The target was the four helix bundle protein from Bacteria candidate phyla.

Target sequence: MEKEQFSKEMCERTLKFGADAATACAKLPDKTEADILGEMIVRCASLAGASYRAACKSSSGKDFLSRLEETERLSNEAKHLMEVLQLAGLEKEGLFNELVKEAGAISQICGSAIKSTREKFTAYKDKNKKENLKAAV

Starting binder sequence: SFLDKPRPFPQAVRYYIANGDNLDLKAQSKSERRSLLRMVKAEREEIEAYRDEVRRRRREEDDEEELEELEELEEEYEFFLFVLPELIEKIERA

A model of the two together, with the target as the first chain:
């Protein structure tokens, strides 16, 4: 397994999500509502991928979590906007069905990573507290 | 300046933290797990070297804002070094 394997798949996945969102939005009807929602969707989906790449390059745990939280928020926002599109009848033949699922999957992956990171940092801090107590005795 | 330079990126550590037990080490061949173990150990050496350099620069730094940033950076890389033995053990046990 190469050094870049761990993050490459997710970076490619979030890039593809942005591209697929843009492709789907290009098929929307020529209506003001669809134009507005399409622009917002493409922006959120694209920025989710950019934020994930920023998380992968983070130099601090605080920045890492902040970038994952941003990715999660943007993915949830894109999902919501796509669902608005669907409910408003602005898509044809379930054009956004798979994208809604993918946005939810990306959001869930980020949420799990945030939880895991916080748990391990708490364990780290608990170890340091115990070591400080031993030194004080 | 040192703080503006690219930092070692602990890809394996961040991926392990983010995925926890979701890493499917048993689906990989023995050769693939050995390669992964070598990569993780190399990453640990890079992280240790960087942490040591941060400590050295912290001892030389007089500016309060830079000292605080160096202290945060040191804590972050100590956290990575806290997590790495768990990952190595999981790879070795798989």
């Amino acid at each position: 397994m190469e050094k870049e394997q761990f993050s490459k798949e997710m970076c490619e996945r979030t890039l593809k999500f942005g591209a697929d969102a843009a492709t789907a939005c290009a098929k929307l009807p020529d209506k003001t509502e669809a134009d507005i929602l399409g622009e917002m969707i493409v922006r959120c989906a694209s920025l989710a991928g950019a934020s994930y790449r920023a998380a992968c390059k983070s130099s601090s745990g605080k920045d890492f979590l902040s970038r994952l939280e941003e990715t999660e928020r943007l993915s949830n926002e894109a999902k919501h906007l796509m669902e608005v599109l669907q409910l408003a009848g602005l898509e044809k033949e379930g054009l956004f069905n798979e994208l809604v699922k993918e946005a939810g999957a990306i959001s869930q992956i980020c949420g799990s990573a945030i939880k895991s990171t916080r748990e391990k940092f708490t364990a780290y801090k608990d170890k340091n507290k115990k070591e400080n107590l031993k030194a004080a005795v | 300046s040192f703080l503006d330079k690219p930092r070692p990126f602990p890809q394996a550590v961040r991926y392990y933290i983010a995925n926890g037990d979701n890493l499917d080490l048993k689906a990989q061949s023995k050769s693939e797990r050995r390669s992964l173990l070598r990569m993780v150990k190399a990453e640990r050496e890079e992280i240790e070297a960087y942490r040591d350099e941060v400590r050295r620069r912290r001892r030389e730094e007089d500016d309060e804002e830079e000292l605080e940033e160096l202290e945060e950076l040191e804590e972050e890389y100590e956290f990575f070094l806290f997590v790495l033995p768990e990952l190595i053990e999981k790879i070795e046990r798989a």

All structures and changes in binding described here were computed, and none was checked by experiment.

## Variant 1: F9T and E76N

Against the starting binder, the F9T and E76N variant was predicted to bind tighter. On binder helix 3, N76 kept the glutamate's hydrogen bond to the backbone of target G61 and added one to that of S59. An amide can donate hydrogen bonds as well as accept them, which may suit this exposed backbone. In the binder loop, T9 only grazed the target, as F9 had. Binder E75 also traded a salt bridge with target K125 for hydrogen bonds to Y124 and N128. Neither substitution was tested alone, and both were carried forward as the working design.

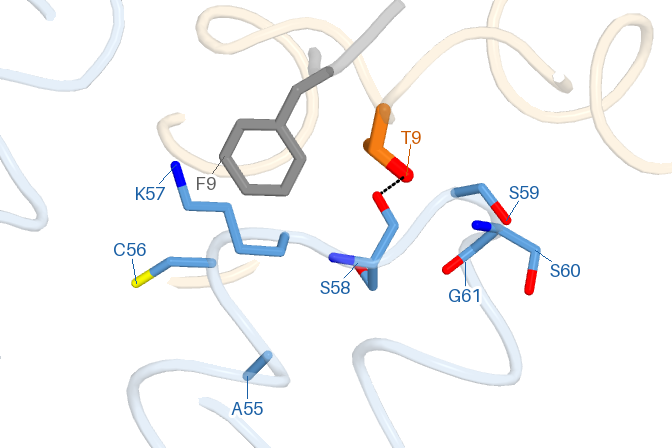
Binder F9T beside target K57, S58 and S59, with the old side chain gray, the new one orange and target residues blue. Dashes in these pictures mark polar contacts in a single prediction; the description keeps to bonds found in a majority of the models.

## Variant 2: N76S and F82A

For N76S with F82A, predicted binding was greatly weakened relative to the working design. The binder could not be placed reliably, so the new contacts were unknown. Alanine presumably could not replace the ring that had lain against target A123, Y124 and K127, and serine may have been too short to reach the target backbone. Both were dropped.

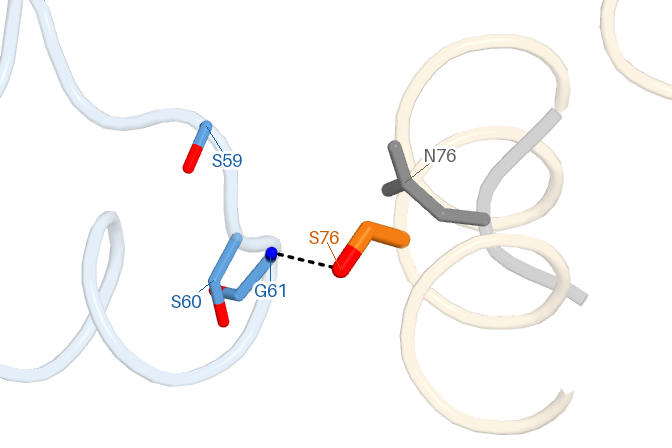
Binder N76S with target S59, S60 and G61.

## Variant 3: P8N and E75F

Introducing P8N and E75F gave much looser predicted binding. Binder N8 reached target K57, and binder F75 rested against target F121 and Y124. However, phenylalanine could not make the glutamate's hydrogen bonds, and binder E86 lost its salt bridge with target K120. The added packing apparently did not repay these polar losses, and the working design stood.

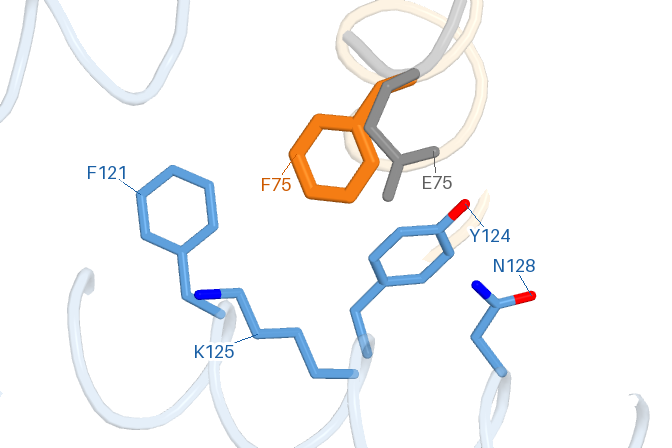
Binder E75F among target F121, Y124, K125 and N128.

## Variant 4: P8Q and Y16Q

Compared with the working design, the P8Q and Y16Q variant was predicted to bind more weakly. Binder Q8 gained a hydrogen bond to the backbone of target C56. On binder helix 1, though, Y16 had both packed against and hydrogen-bonded to target K120, which Q16 scarcely reached. That loss may have outweighed the gain, and neither substitution was kept.

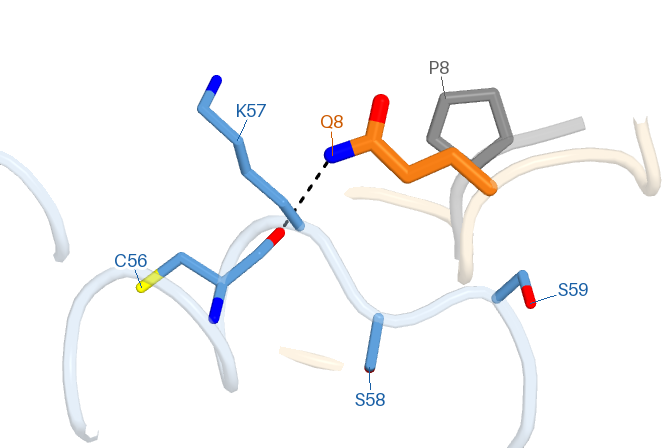
Binder P8Q next to target C56 through S59.

## Variant 5: E75Q and F82M

With E75Q and F82M, the prediction was for sharply weakened binding. No dependable structure of the complex emerged to explain it. Both original side chains had contacted target Y124, so the pair may have disturbed the hold of binder helix 3 around that ring. The variant was set aside.

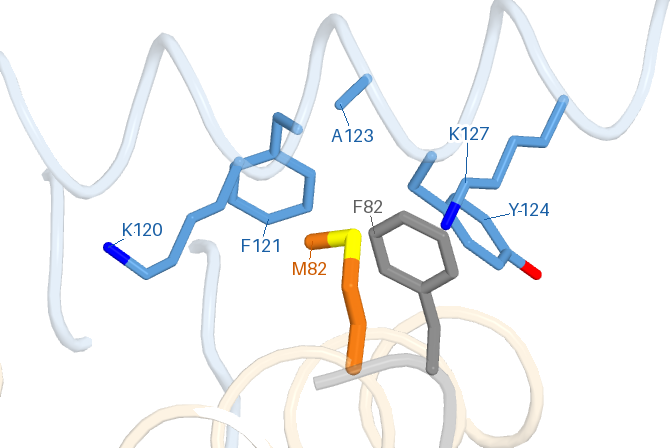
Binder F82M near target A123, Y124 and K127.

## Variant 6: R14L and I17L

Putting in R14L and I17L led to much tighter predicted binding. On binder helix 1, L14 kept the arginine's packing against target C56 and F64 and added S58. Binder L17 covered target F64, T117 and K120, as isoleucine had. Several hydrogen bonds disappeared, including those from the backbone at binder position 17, suggesting that a better nonpolar fit around target F64 mattered more. The leucines entered the working design together.

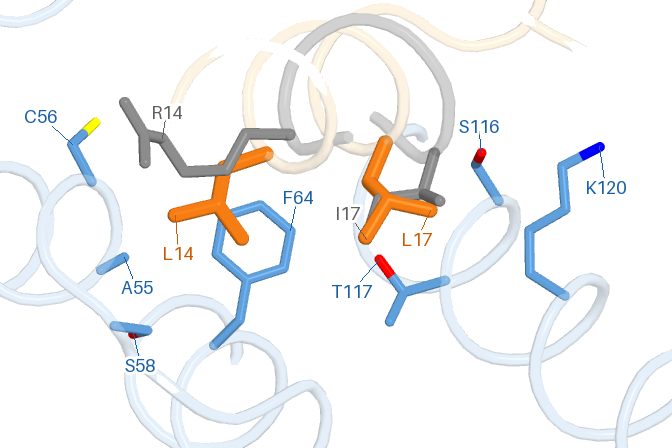
Binder R14L and I17L with target C56, S58, F64, T117 and K120.

## Variant 7: Y15L and F82I

Versus the updated working design, the Y15L and F82I variant was predicted to bind far more weakly. Binder L15 still met target F6 and added S7 and C56. Binder I82 retained only target Y124, giving up A123 and K127, probably because it lacked the ring's reach. Binder Y16 also lost its packing against target K120. Both substitutions were discarded.

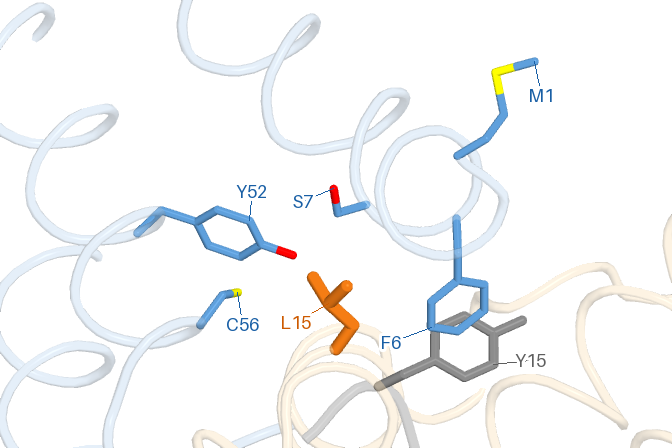
Binder Y15L near target F6, S7 and C56.

## Variant 8: Y16L and F79V

For Y16L with F79V, computed binding was weakened relative to the working design. Binder L16 had no lasting contact with the target, while V79 kept target F121 and Y124 but lost G61 and K120. Each substitution removed a ring from target K120, whose long hydrocarbon stem plausibly benefits from aromatic cover. Neither was retained.

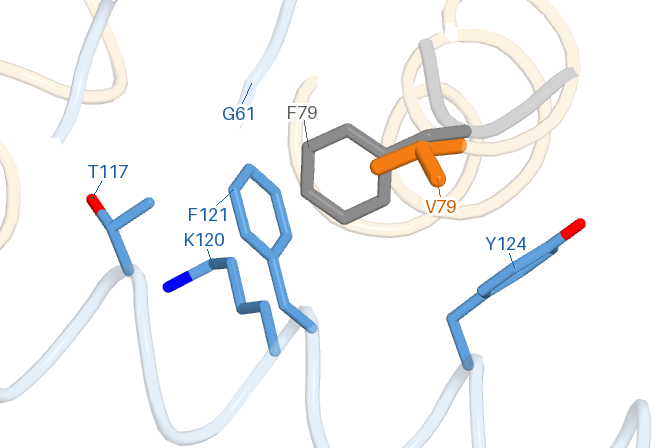
Binder F79V with target G61, K120, F121 and Y124.

## Variant 9: T9V and L17F

Introducing T9V and L17F produced far looser binding in the prediction. Binder V9 moved from target K57 to S58, S59 and S60, and binder F17 met the same target residues as leucine. Binder D21 came close to the like-charged target E119. Repulsion there or crowding by the larger ring could have contributed, but the contacts did not settle the cause. The working design stayed.

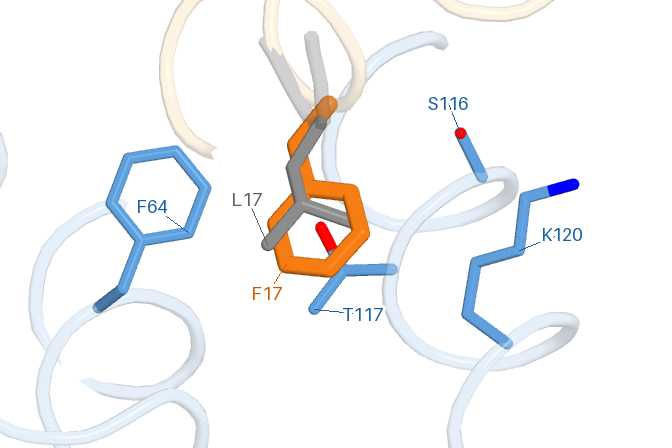
Binder L17F beside target F64, S116, T117 and K120.

## Variant 10: E78L and F80L

The E78L and F80L variant and the working design were predicted to bind about equally. Binder L78 settled against target Y124, which the glutamate had only brushed, whereas binder L80 gave up the ring's packing against target S59 and S60. The effects may have cancelled, or both may have been small. The pair was not adopted.

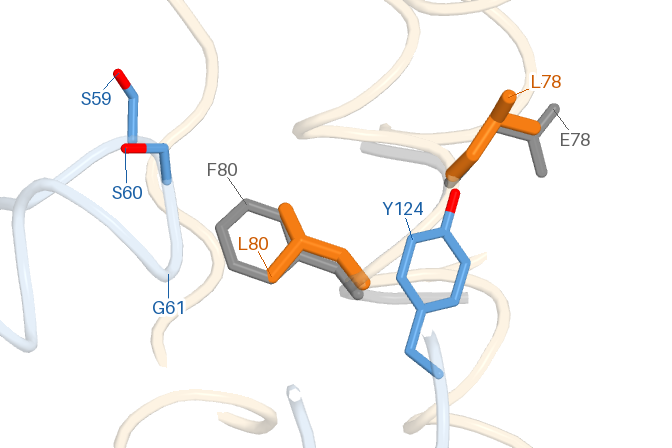
Binder F80L and E78L with target S59, S60, G61 and Y124.

## Variant 11: L36V and M39D

With L36V and M39D, predicted binding was essentially unchanged. Both positions, on binder helix 2, still touched target F6, although D39 lost the methionine's contacts with target M1, E2 and K3. This suggested that packing against the tip of the target chain contributed little. The substitutions were not carried forward.

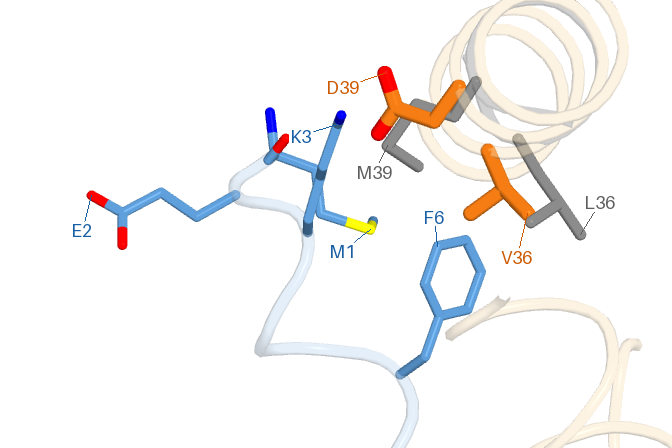
Binder M39D and L36V near target M1, E2, K3 and F6.

## Variant 12: Y50R and E75D

Bringing in Y50R and E75D gave tighter predicted binding. Binder D75 preserved the glutamate's packing and hydrogen bond with target Y124 and added a bond to it from the binder backbone, so the shorter acid may have fitted more closely. Binder Y16 also regained its hydrogen bond to target K120. Position 50, on binder helix 2, had no stable target contact before or after, though an indirect effect remained possible. Both substitutions joined the working design.

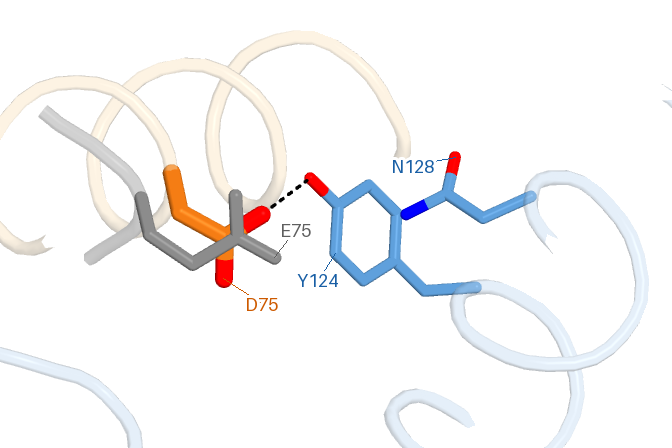
Binder E75D with target Y124 and N128.

## Variant 13: A18L and F82I

Against this new working design, the A18L and F82I variant was predicted to bind much more weakly. Its placement on the target was too uncertain to read contacts from. On binder helix 1, A18 had lightly touched target F6, F64, A113, S116 and T117, perhaps leaving little room for leucine. F82I also removed the ring again, so either could have been responsible. Both were dropped.

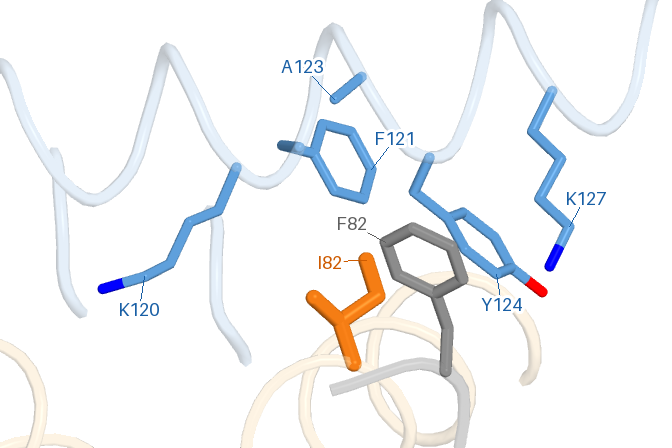
Binder F82I beside target A123, Y124 and K127.

## Variant 14: F79M and F80V

For F79M with F80V, the computed result was greatly weakened binding. No trustworthy bound arrangement was found. Binder F79 had nestled among target K120, F121 and Y124, and binder F80 against target S60. Since an earlier variant had tolerated F80L, losing F79 was the likelier cause, although valine is also less favorable in a helix. Neither was kept.

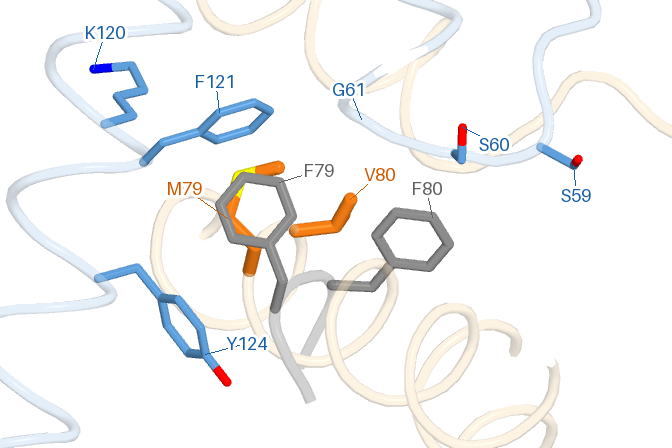
Binder F79M and F80V with target S60, K120, F121 and Y124.

## Variant 15: T9F and F82D

Introducing T9F and F82D made predicted binding much looser. The restored binder F9 lay against target S58, S60 and F64 but lacked the threonine's hydrogen bond to the backbone of target K57. Binder D82 formed a salt bridge with target K127 while packing only against Y124. Charge pairing seemed a poor replacement for the broad ring, though the loop change may have shared the cost. The working design stood.

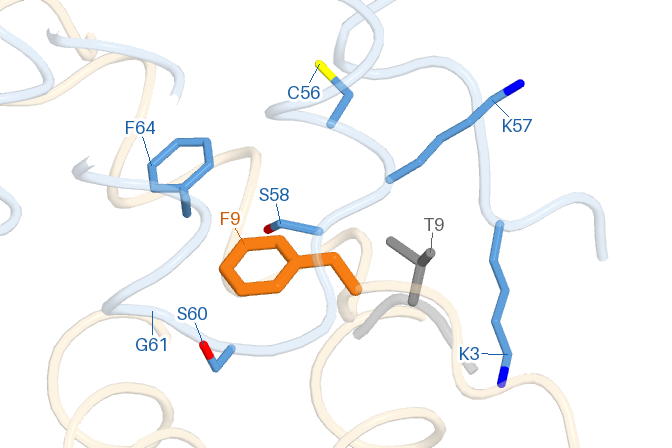
Binder T9F near target K57, S58, S60 and F64.

## Variant 16: L14R and F82W

Relative to the working design, the L14R and F82W variant was expected to bind far more weakly. Binder R14 hydrogen-bonded to the backbone of target C56 and still met F64, but lost the leucine's contact with F6. Binder W82 kept the phenylalanine's partners and added target K120. A charge returning to a nonpolar patch, or the bulk of tryptophan, may have outweighed the new contacts. Both were discarded.

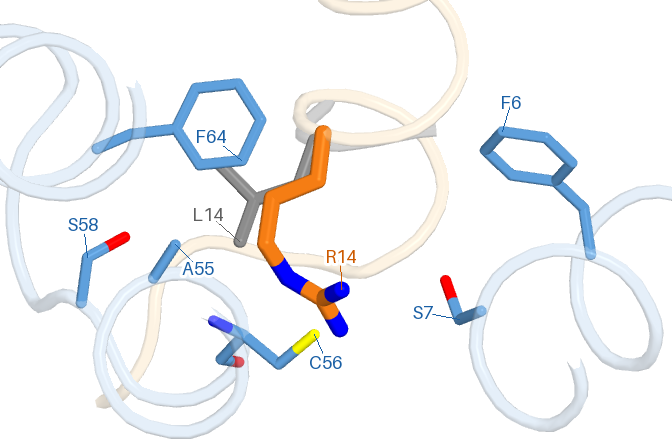
Binder L14R among target F6, C56 and F64.

## Variant 17: Y16E and F79Y

With Y16E and F79Y, predicted binding was severely weakened. The modelled complex was unreliable, leaving the reason open. Glutamate removed the binder Y16 ring from target K120, and the hydroxyl of binder Y79 may have been hard to accommodate near target F121 and Y124. The variant was not kept.

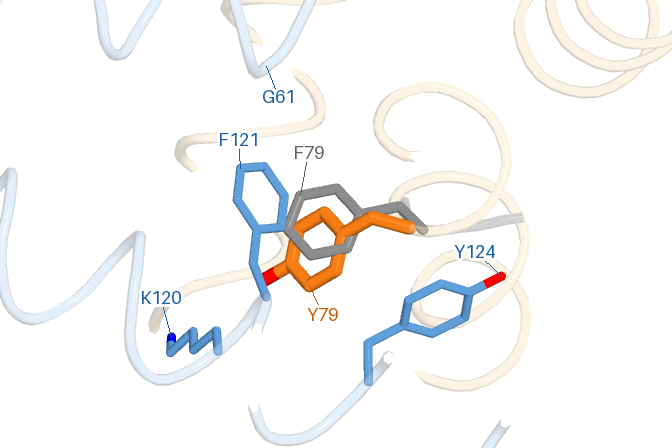
Binder F79Y with target G61, K120, F121 and Y124.

## The final design

The best design overall was variant 12, which carried F9T, R14L, I17L, Y50R, E75D and E76N. It was predicted to bind far more tightly than the starting binder, and its interface was modelled with confidence.

Final binder sequence: SFLDKPRPTPQAVLYYLANGDNLDLKAQSKSERRSLLRMVKAEREEIEARRDEVRRRRREEDDEEELEELEELEDNYEFFLFVLPELIEKIERA

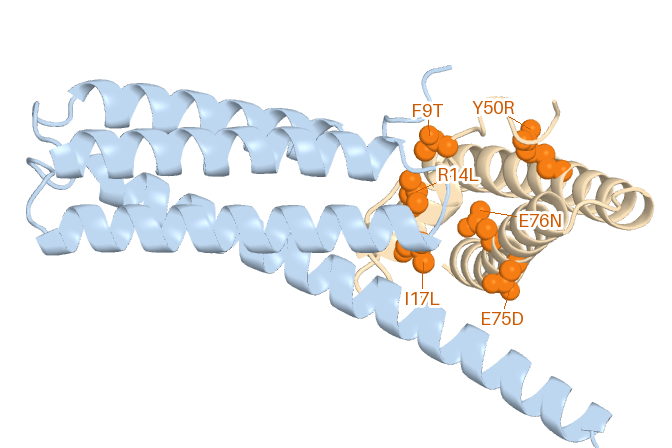
The whole final complex, with the target pale blue, the binder pale orange and side chains that differ from the start as orange spheres.

## What the target wants from a binder

Substitutions always came in pairs, so preferences at single positions were inferences. On binder helix 1, the predictions favored leucines at 14 and 17, against the nonpolar surface around target F6, F64 and T117. They also favored keeping binder Y16 on target K120, a lysine further held by binder V83 and a salt bridge from E86.

On binder helix 3, they favored phenylalanines at 79 and 82, together covering target K120, F121, A123, Y124 and K127. Short polar side chains suited the nearby positions, with binder D75 bonding to target Y124 and binder N76 to the backbone of target S59 and G61. In the binder loop, T9 similarly bonded to the backbone of target K57.

Binder positions 36, 39, 78 and 80 tolerated some change without predicted gain. The predictions argued against arginine at binder position 14, extra bulk at 17 or 18, and loss of the acid at 75. Above all, they favored leaving binder Y16, F79 and F82 in place: every variant that replaced one was predicted to bind more weakly, even when the replacement was another aromatic residue.